# Designing an antibody Fv against enamine deaminase RidA

The target is the enamine deaminase RidA from Streptomycetaceae: MSRELIVRGKVPGYRYSPGVVVGDTAYLAGHFGVDGEGKLVADDVAGQGRRALENMGATLAAAGMRLGDVVSMRVWLTTYDDMPAFDAVYGEFFATDPPARTAFMVQRLPLGAAVELDAIAVRDSAEVKARLA

Starting antibody, numbered sequentially along each chain: VH: DVQLQESGPSLVKPSQTLSLTCSVTGDDIAYDRYSWIRKFPGNRLEYMGFVFPKDNTLYNPSLKSRISITRDTSKNQYYLDLNSVTTEDTATYYCANRSMQYWGQGTLVTVSA VL: DIVLTQSPATLSVTPGNSVSLSCRASQSISILLHWYQQKSHESPRLLIKYATILQSGIPSRFSGSGSGTDFTLSINSVETEDFGMYFCQQNHDGKRTFGGGTKLEIK

Predicted structure:
């Protein structure tokens, strides 16, 4: 089984792929709230989180996927006090039937960012088949 | 505890550059976001901009052509330069950290001929 | 720019009574509104973060409510040390703006 590399949004000079697709599964690198020049667009978690999710959506679109195909999300924060604001923004993108999510705190993030996101997405997985109990 | 202290001249002439220093203790400015805010007579507050690690900056568009925020991580200080000042730049200037939780005491700068 | 309108501009109150201060945004800002207190000759002090989250060291008589465009700071049983200026501040789109302030003064 071969891989497809998502190269859109790559920061030049660093050894990583923004995403790697094997079969129907995309493995995404960390995403930040940055513009096309890699500059953070806001000083706080809300603006950064919104743009990070938009950037993740653009990464997925390059592989013919969308945010609705995300099945697992990881959220890196530098203070847990930021969680309510991040979650408000997150809800703009994942209002119903959200993916699995792990959130935790790290001492520092690249760029001095307030949030970093990565995800695993599965092609055409957005429809909920069952709710198991 | 993070503590911030503004320093610089209290009087600047019109058309000159206003230059202020923020000295930080209790945090390493190499790894956090620091900003400048000013309060005009009449109690109006204006966010001026901030600097990120690796000297990445974002400025209030109303100040974009006149403002520069820089830092010296070896001194744990960051700086405000505001060019071509007028009497309308008379204000109390504050430095603050990331979410504006910790503020300096403020320094009044008067722009007068 | 997102404009924050605070009302009233001045609020006179007898200590022991309760007050509510209003901040209205020109567009929805979700919960991304903060409240600051500034007493004479002091720096602003963060009271409430994200509309409702009381900050450490702030008396429990302070509380915040609201989302979207309408926000309220409430002070239950005002004390003499509460007099001063109150500002709301938003950070919805990465460009922070402040309200014009409400002065809380003794009646």
């Amino acid at each position: 089984m071969s891989r497809e590399l998502i190269v859109r949004g790559k920061v030049p000079g660093y050894r990583y792929s923004p995403g790697v697709v094997v079969g129907d599964t995309a493995y995404l690198a960390g995403h930040f709230g940055v513009d096309g020049e890699g500059k953070l667009v806001a000083d706080d978690v809300a603006g950064q989180g919104r743009r990070a999710l938009e950037n993740m959506g653009a990464t997925l679109a390059a592989a013919g996927m969308r945010l609705g195909d995300v099945v697992s999300m990881r959220v890196w924060l530098t203070t847990y006090d930021d969680m309510p604001a991040f979650d408000a923004v997150y809800g703009e993108f994942f209002a119903t039937d959200p993916p699995a999510r792990t959130a935790f705190m790290v001492q520092r993030l690249p760029l001095g960012a307030a949030v970093e996101l990565d995800a695993i997405a599965v092609r055409d997985s957005a429809e909920v088949k069952a709710r198991l109990a | 505890d993070v503590q911030l202290q503004e320093s610089g001249p209290s009087l600047v002439k019109p058309s000159q550059t206003l230059s202020l220093t923020c000295s930080v203790t209790g945090d390493d400015i190499a790894y956090d976001r620091y900003s400048w805010i000013r309060k005009f007579p009449g109690n109006r507050l204006e966010y001026m901009g901030f600097v990120f690690p690796k000297d990445n900056t974002l400025y209030n568009p109303s100040l974009k052509s006149r403002i520069s925020i820089t830092r010296d991580t070896s001194k744990n200080q960051y700086y405000l330069d505001l060019n071509s000042v007028t009497t309308e730049d008379t204000a109390t200037y504050y430095c603050a950290n990331r979410s504006m939780q910790y503020w300096g005491q403020g320094t009044l700068v008067t722009v007068s001929a | 720019d997102i404009v924050l309108t605070q009302s009233p501009a001045t609020l006179s109150v007898t200590p022991g009574n309760s007050v509510s201060l209003s901040c209205r945004a020109s567009q929805s800002i979700s919960i991304l509104l903060h409240w600051y207190q500034q007493k004479s000759h002091e720096s602003p002090r963060l009271l409430i973060k994200y509309a409702t989250i009381l900050q450490s060291g702030i008396p429990s008589r302070f509380s915040g409510s609201g989302s979207g465009t309408d926000f309220t700071l409430s002070i239950n049983s005002v004390e003499t040390e509460d007099f001063g200026m109150y500002f709301c501040q938003q950070n919805h789109d990465g460009k922070r703006t402040f309200g014009g302030g409400t002065k809380l003064e003794i009646k």

All structures and effects on binding here are computed predictions, not measurements.

## Step 1

What happens to binding when VH F50Y and VL Y50N/I53P/G94L are introduced?

Predicted binding falls sharply, with no reliable bound structure. Originally, VH F50 rests against target A42 and D43, and VL G94 grazes target V41 and A42. VL Y50 hydrogen-bonds to target D82 and lies against A85, while VL I53 meets target P84. The shorter asparagine may lose that reach, but no single mutation can be blamed.

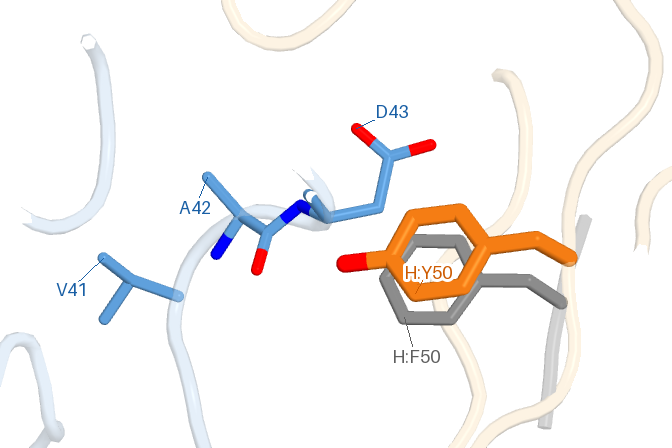
VH F50Y near target V41, A42 and D43, with the old side chain gray, the new one orange and target residues blue. These views use one predicted model apiece and draw its polar contacts as dashes; some don't hold up in repeat predictions, and the text doesn't count them.

## Step 2

Is the target bound less tightly after VH F52T and VL L32V/G94L?

Yes, far less tightly in the prediction, which cannot place the antibody with confidence. VH F52 normally covers target L40, and VL L32 sits against A46 and A85 on the target's helices. Smaller side chains may leave gaps there, while leucine at VL 94 could crowd the neighboring target loop.

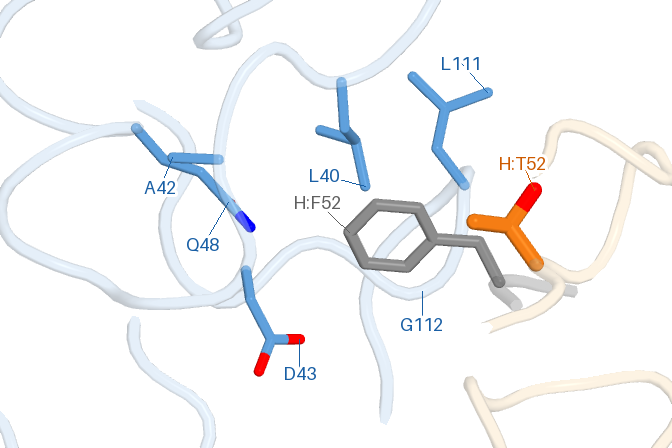
VH F52T near target L40, A42 and D43.

## Step 3

Is binding preserved in the variant with VH Y31F/F52L and VL L32F/Y50R?

No, it is predicted to be greatly reduced, and the binding mode is uncertain. VH Y31, which lies against target R108, loses its hydroxyl, and VH F52 loses the ring that covers target L40. Phenylalanine at VL 32 may crowd target A46 and A85. Arginine at VL 50 could in principle pair with target D82, but it gives up the ring that meets A85.

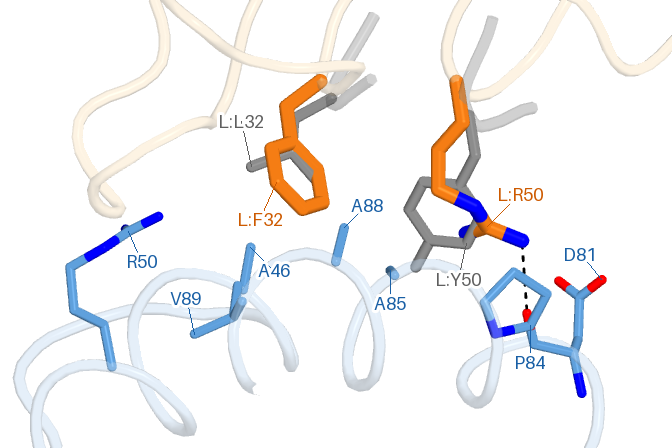
VL L32F/Y50R near target A46, D81, P84 and A85.

## Step 4

Are VH F50R/N56Y/R98Y and VL K49R good or bad for binding?

Bad: expected affinity drops steeply, and no dependable complex emerges. In the starting design, VH F50 meets target A42 and D43, and VH N56 meets target K39. VH R98 brushes target D43 and T78, and VL K49 brushes target D81 and D82. Arginine might seem to suit these aspartates, yet burying its charge in place of the VH F50 ring could be costly.

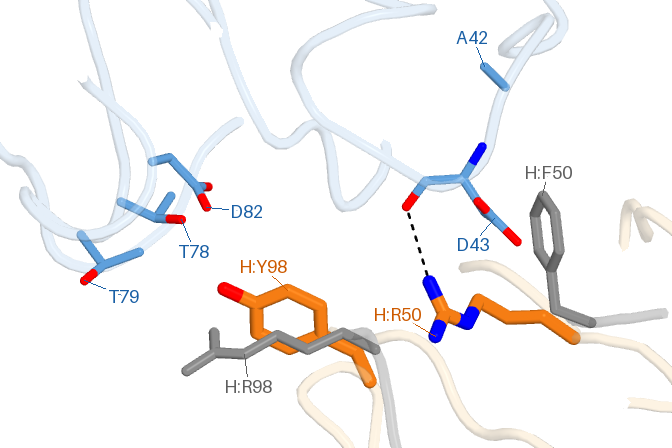
VH F50R/R98Y near target A42, D43 and T78.

## Step 5

How does binding respond to VH P53W/L58D?

Computed binding decreases greatly, leaving the antibody's position unresolved. VH P53 fits against target L111 and G112, where tryptophan may be too large. Aspartate replaces the light contact of VH L58 with target V41 and A42, and could be repelled by target D43 nearby.

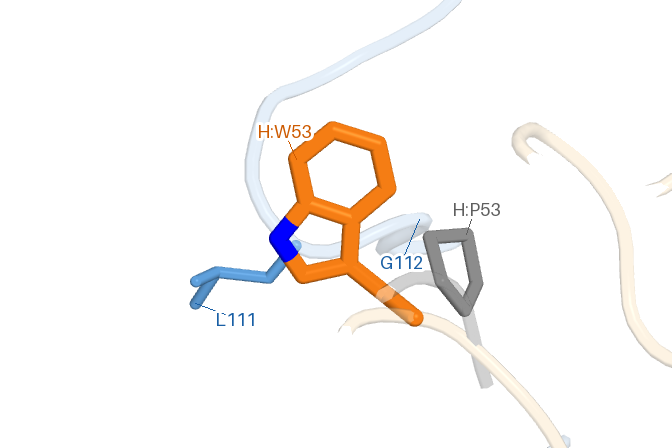
VH P53W beside target L111 and G112.

## Step 6

Do VH Y31W and VL Y50K loosen the hold on the target?

Yes, the predicted hold is much looser, with no trustworthy structure. Tryptophan enlarges the ring facing target R108, and lysine removes the tyrosine that spans target D82 and A85. Asparagine, arginine and lysine at VL 50 have all appeared in much poorer designs. This suggests the tyrosine matters, although each had accompanying mutations.

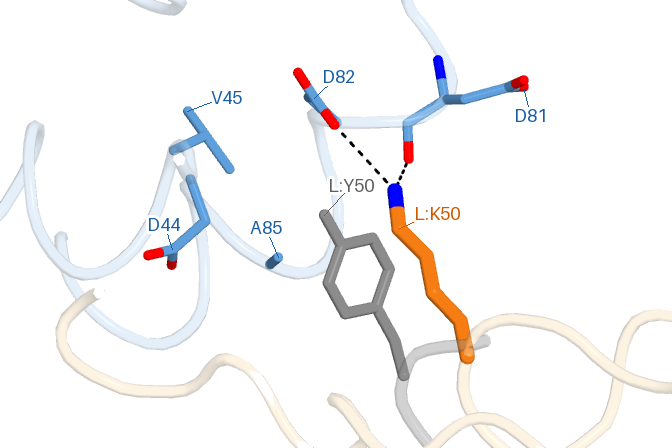
VL Y50K near target D81, D82 and A85.

## Step 7

Does binding survive VH K54H/L58E?

No, it is predicted to weaken severely, and no convincing complex forms. The original contacts are faint, VH K54 with target Y14 and VH L58 with target V41 and A42, so they explain little. As in step 5, negative charge near target D43 is a possible cause.

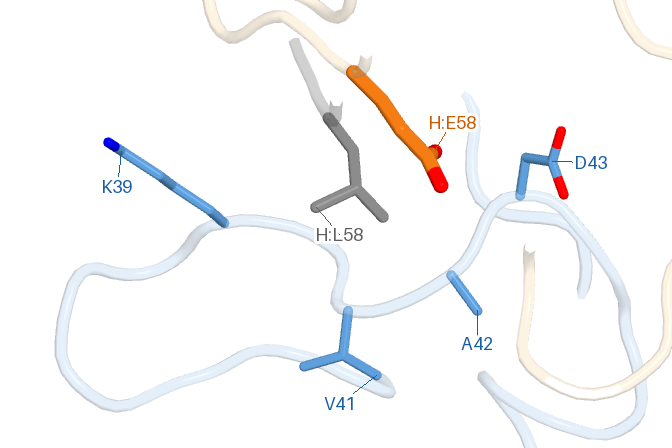
VH L58E near target V41, A42 and D43.

## Step 8

Do VH L58G and VL I31L help or hurt binding?

They hurt badly in the prediction, which settles on no clear arrangement. Glycine removes the VH L58 side chain beside target V41 and A42 and may loosen CDR-H2. Leucine keeps VL 31 hydrophobic but changes the shape presented to target P84 and A88. Either could be responsible.

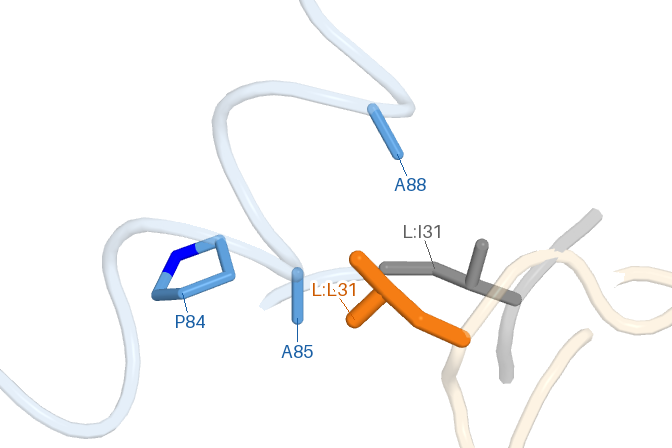
VL I31L beside target P84, A85 and A88.

## Step 9

What do VH T57D and VL I31Y/K49N/H92W do to binding?

Predicted binding decreases sharply, without a credible bound structure, so the starting antibody remains the best design so far. Tyrosine adds bulk at VL 31 against target P84 and A88, and tryptophan may disturb the hydrogen bonds from VL H92 to target R50. VL K49N removes a positive charge near target D81 and D82. VH T57 has no stable target contact to lose.

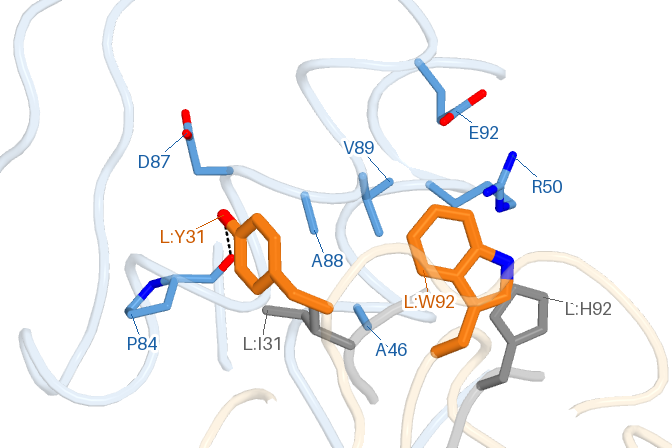
VL I31Y/H92W near target R50, P84 and A88.

## Step 10

Is the target held less tightly after VH R33L?

No, more tightly according to the prediction, and this becomes the best design so far. In CDR-H1, leucine keeps the arginine's contact with target D43 but cannot hydrogen-bond to its backbone. Meanwhile, VH R98 gains a hydrogen bond to the backbone of target G112. That rearrangement may outweigh the loss.

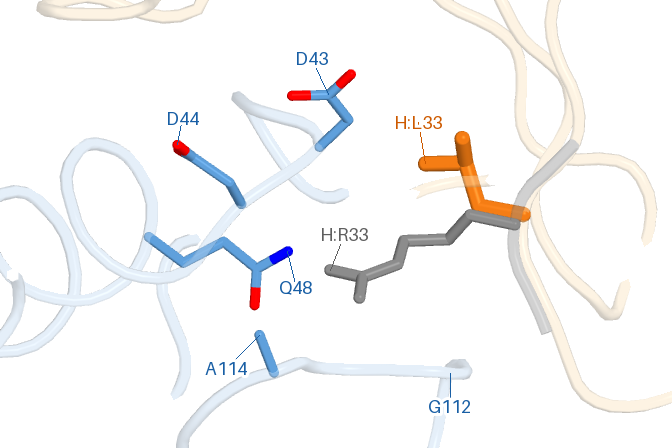
VH R33L near target D43, D44 and G112.

## Step 11

Is binding maintained in the VH L58W variant?

No, predicted binding is reduced, and the mutation is dropped. Leucine grazes target V41 and A42, whereas tryptophan grazes L40 and V41, so the extra bulk brings no firm contact. VH F52 also loses contact with target D43, suggesting that the large ring disturbs the fit of CDR-H2.

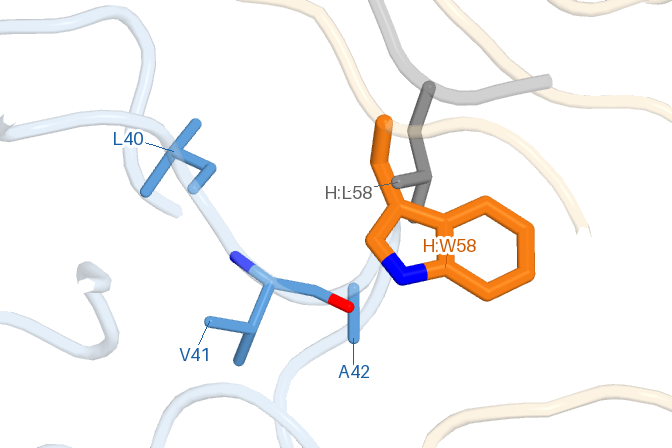
VH L58W beside target L40, V41 and A42.

## Step 12

Is VH L33R/N56Q/S99D a good or bad change for binding?

Good: expected affinity rises, making this the best design so far. The restored VH R33 hydrogen-bonds to the backbone of target D43 and G112. VH Q56 keeps the contact with target K39 and reaches L40, hydrogen-bonding to its backbone. Neither serine nor aspartate at VH 99 contacts the target steadily.

Elsewhere, VH L58 settles onto target A42 and D43, and VL I31 onto target A85. VH Y47 and R98 lose their hydrogen bonds to target D43 and G112, respectively, and VH F50 leaves target A42. Since removing VH R33 helped earlier, its return cannot simply take the credit.

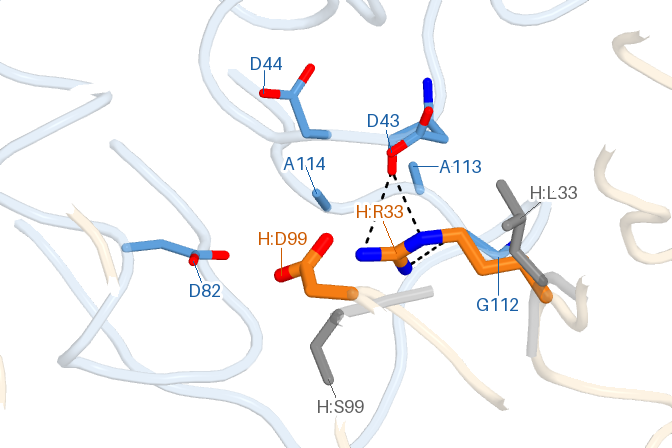
VH L33R/S99D near target D43, D44, D82 and G112.

## Step 13

What happens to binding with VH Y34W/M100F and VL Q55M/H92K?

Predicted binding increases, and all four mutations join the best design so far. The contacts do not explain why. VL Q55M trades a hydrogen bond to target D81 for a glancing touch, and the other positions have no stable target contact just before or after the change. The larger aromatics might brace the VH loops from within.

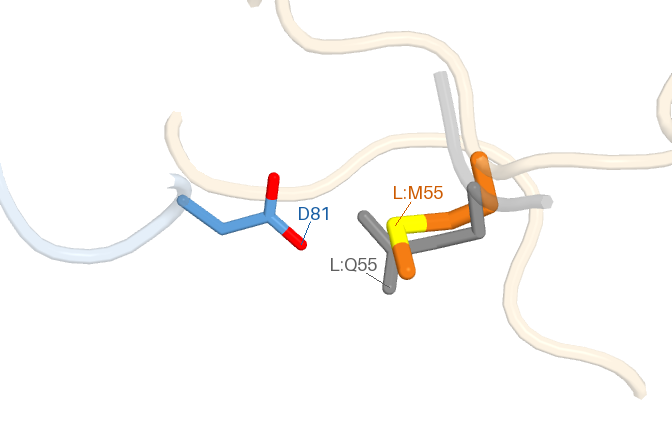
VL Q55M beside target D81.

## Step 14

Does VH Q56N weaken the grip on the target?

No, the predicted grip is about equally tight, and the best design so far stays unchanged. The shorter asparagine still meets target K39 but loses L40 and its backbone hydrogen bond. VL N91 gains a hydrogen bond to target D44, which may compensate. Glutamine's extra reach appears dispensable.

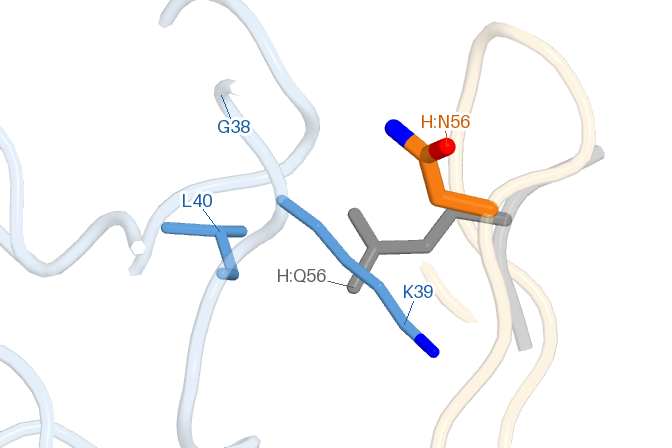
VH Q56N beside target K39 and L40.

## Step 15

Is binding preserved when VH Q56N is combined with VL N91S?

It is preserved and improved in the prediction, giving a new best design so far. VH N56 again keeps target K39 and gives up L40. That mutation alone was roughly neutral, which points to VL N91S.

In CDR-L3, serine keeps the asparagine's contact with target D44 and adds a hydrogen bond. VL N91 made such a bond in step 14 without a net gain, so serine's smaller size may matter too. VL Y50 now rests against target D44 and moves its hydrogen bond there from D82. VH R98 gains a hydrogen bond to target T78, while VH R33 loses its bond to target G112.

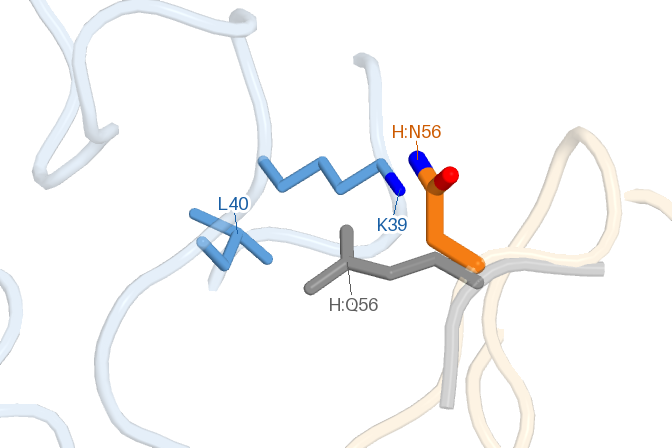
VH Q56N near target K39 and L40.

## Step 16

Is VH R98K good or bad for binding?

Neither, really: predicted binding holds steady, and arginine is kept. Lysine retains the positive charge in CDR-H3 but only brushes target T78, losing the hydrogen bond. VH R33 regains its bond to the backbone of target G112, possibly offsetting this.

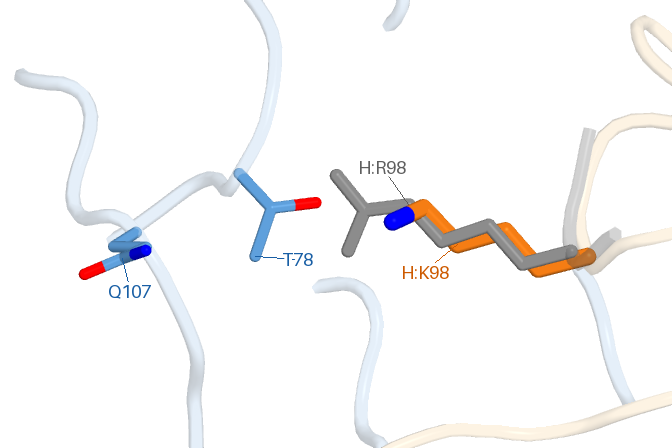
VH R98K near target T78 and Q107.

## The final design

The best design overall comes from step 15: VH: DVQLQESGPSLVKPSQTLSLTCSVTGDDIAYDRWSWIRKFPGNRLEYMGFVFPKDNTLYNPSLKSRISITRDTSKNQYYLDLNSVTTEDTATYYCANRDFQYWGQGTLVTVSA VL: DIVLTQSPATLSVTPGNSVSLSCRASQSISILLHWYQQKSHESPRLLIKYATILMSGIPSRFSGSGSGTDFTLSINSVETEDFGMYFCQQSKDGKRTFGGGTKLEIK

It differs from the start by VH Y34W/S99D/M100F and VL Q55M/N91S/H92K. It is predicted to bind far better, with a confidently modelled interface.

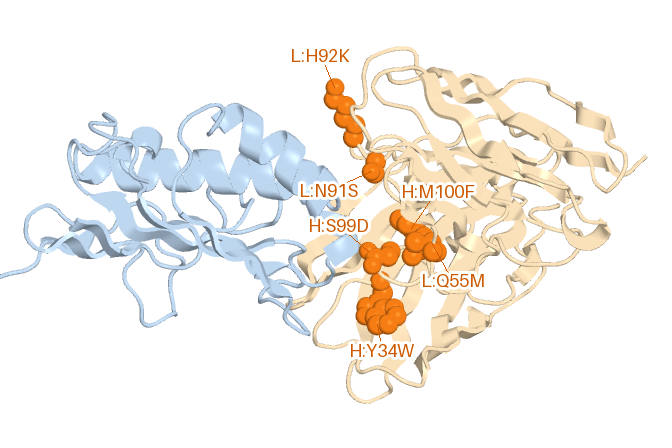
The final complex, with the target pale blue, the antibody pale orange and side chains that differ from the start as orange spheres.

## What this target wants from a binder

The predictions favor hydrogen-bond donors and positive charge around the target's acidic loop. VL R96 forms a salt bridge with target D43, and VH R33 bonds to that residue's backbone, although leucine also works at VH 33. A small serine at VL 91 and tyrosine at VL 50 engage target D44.

They also favor closely fitting nonpolar side chains. VH F50, F52 and L58 cover target L40 through D43, and VH P53 meets target L111 and G112. VL I31, L32, Y50 and I53 lie against the target's helices around A46, P84 and A85.

Around this core, VL K49 pairs with target D82, and VH D27 and Y31 engage target R108. VH 56 tolerates asparagine or glutamine, and VH 98 arginine or lysine. Mutations with little direct contact, including aromatics at VH 34 and 100, can help as a group.

The clearest thing to avoid is tryptophan at VH 58. On weaker evidence from combined mutations, the predictions also disfavor acidic residues or glycine there, replacing VL Y50, VH F50 or VH F52, and adding bulk at VH 53 or VL 31.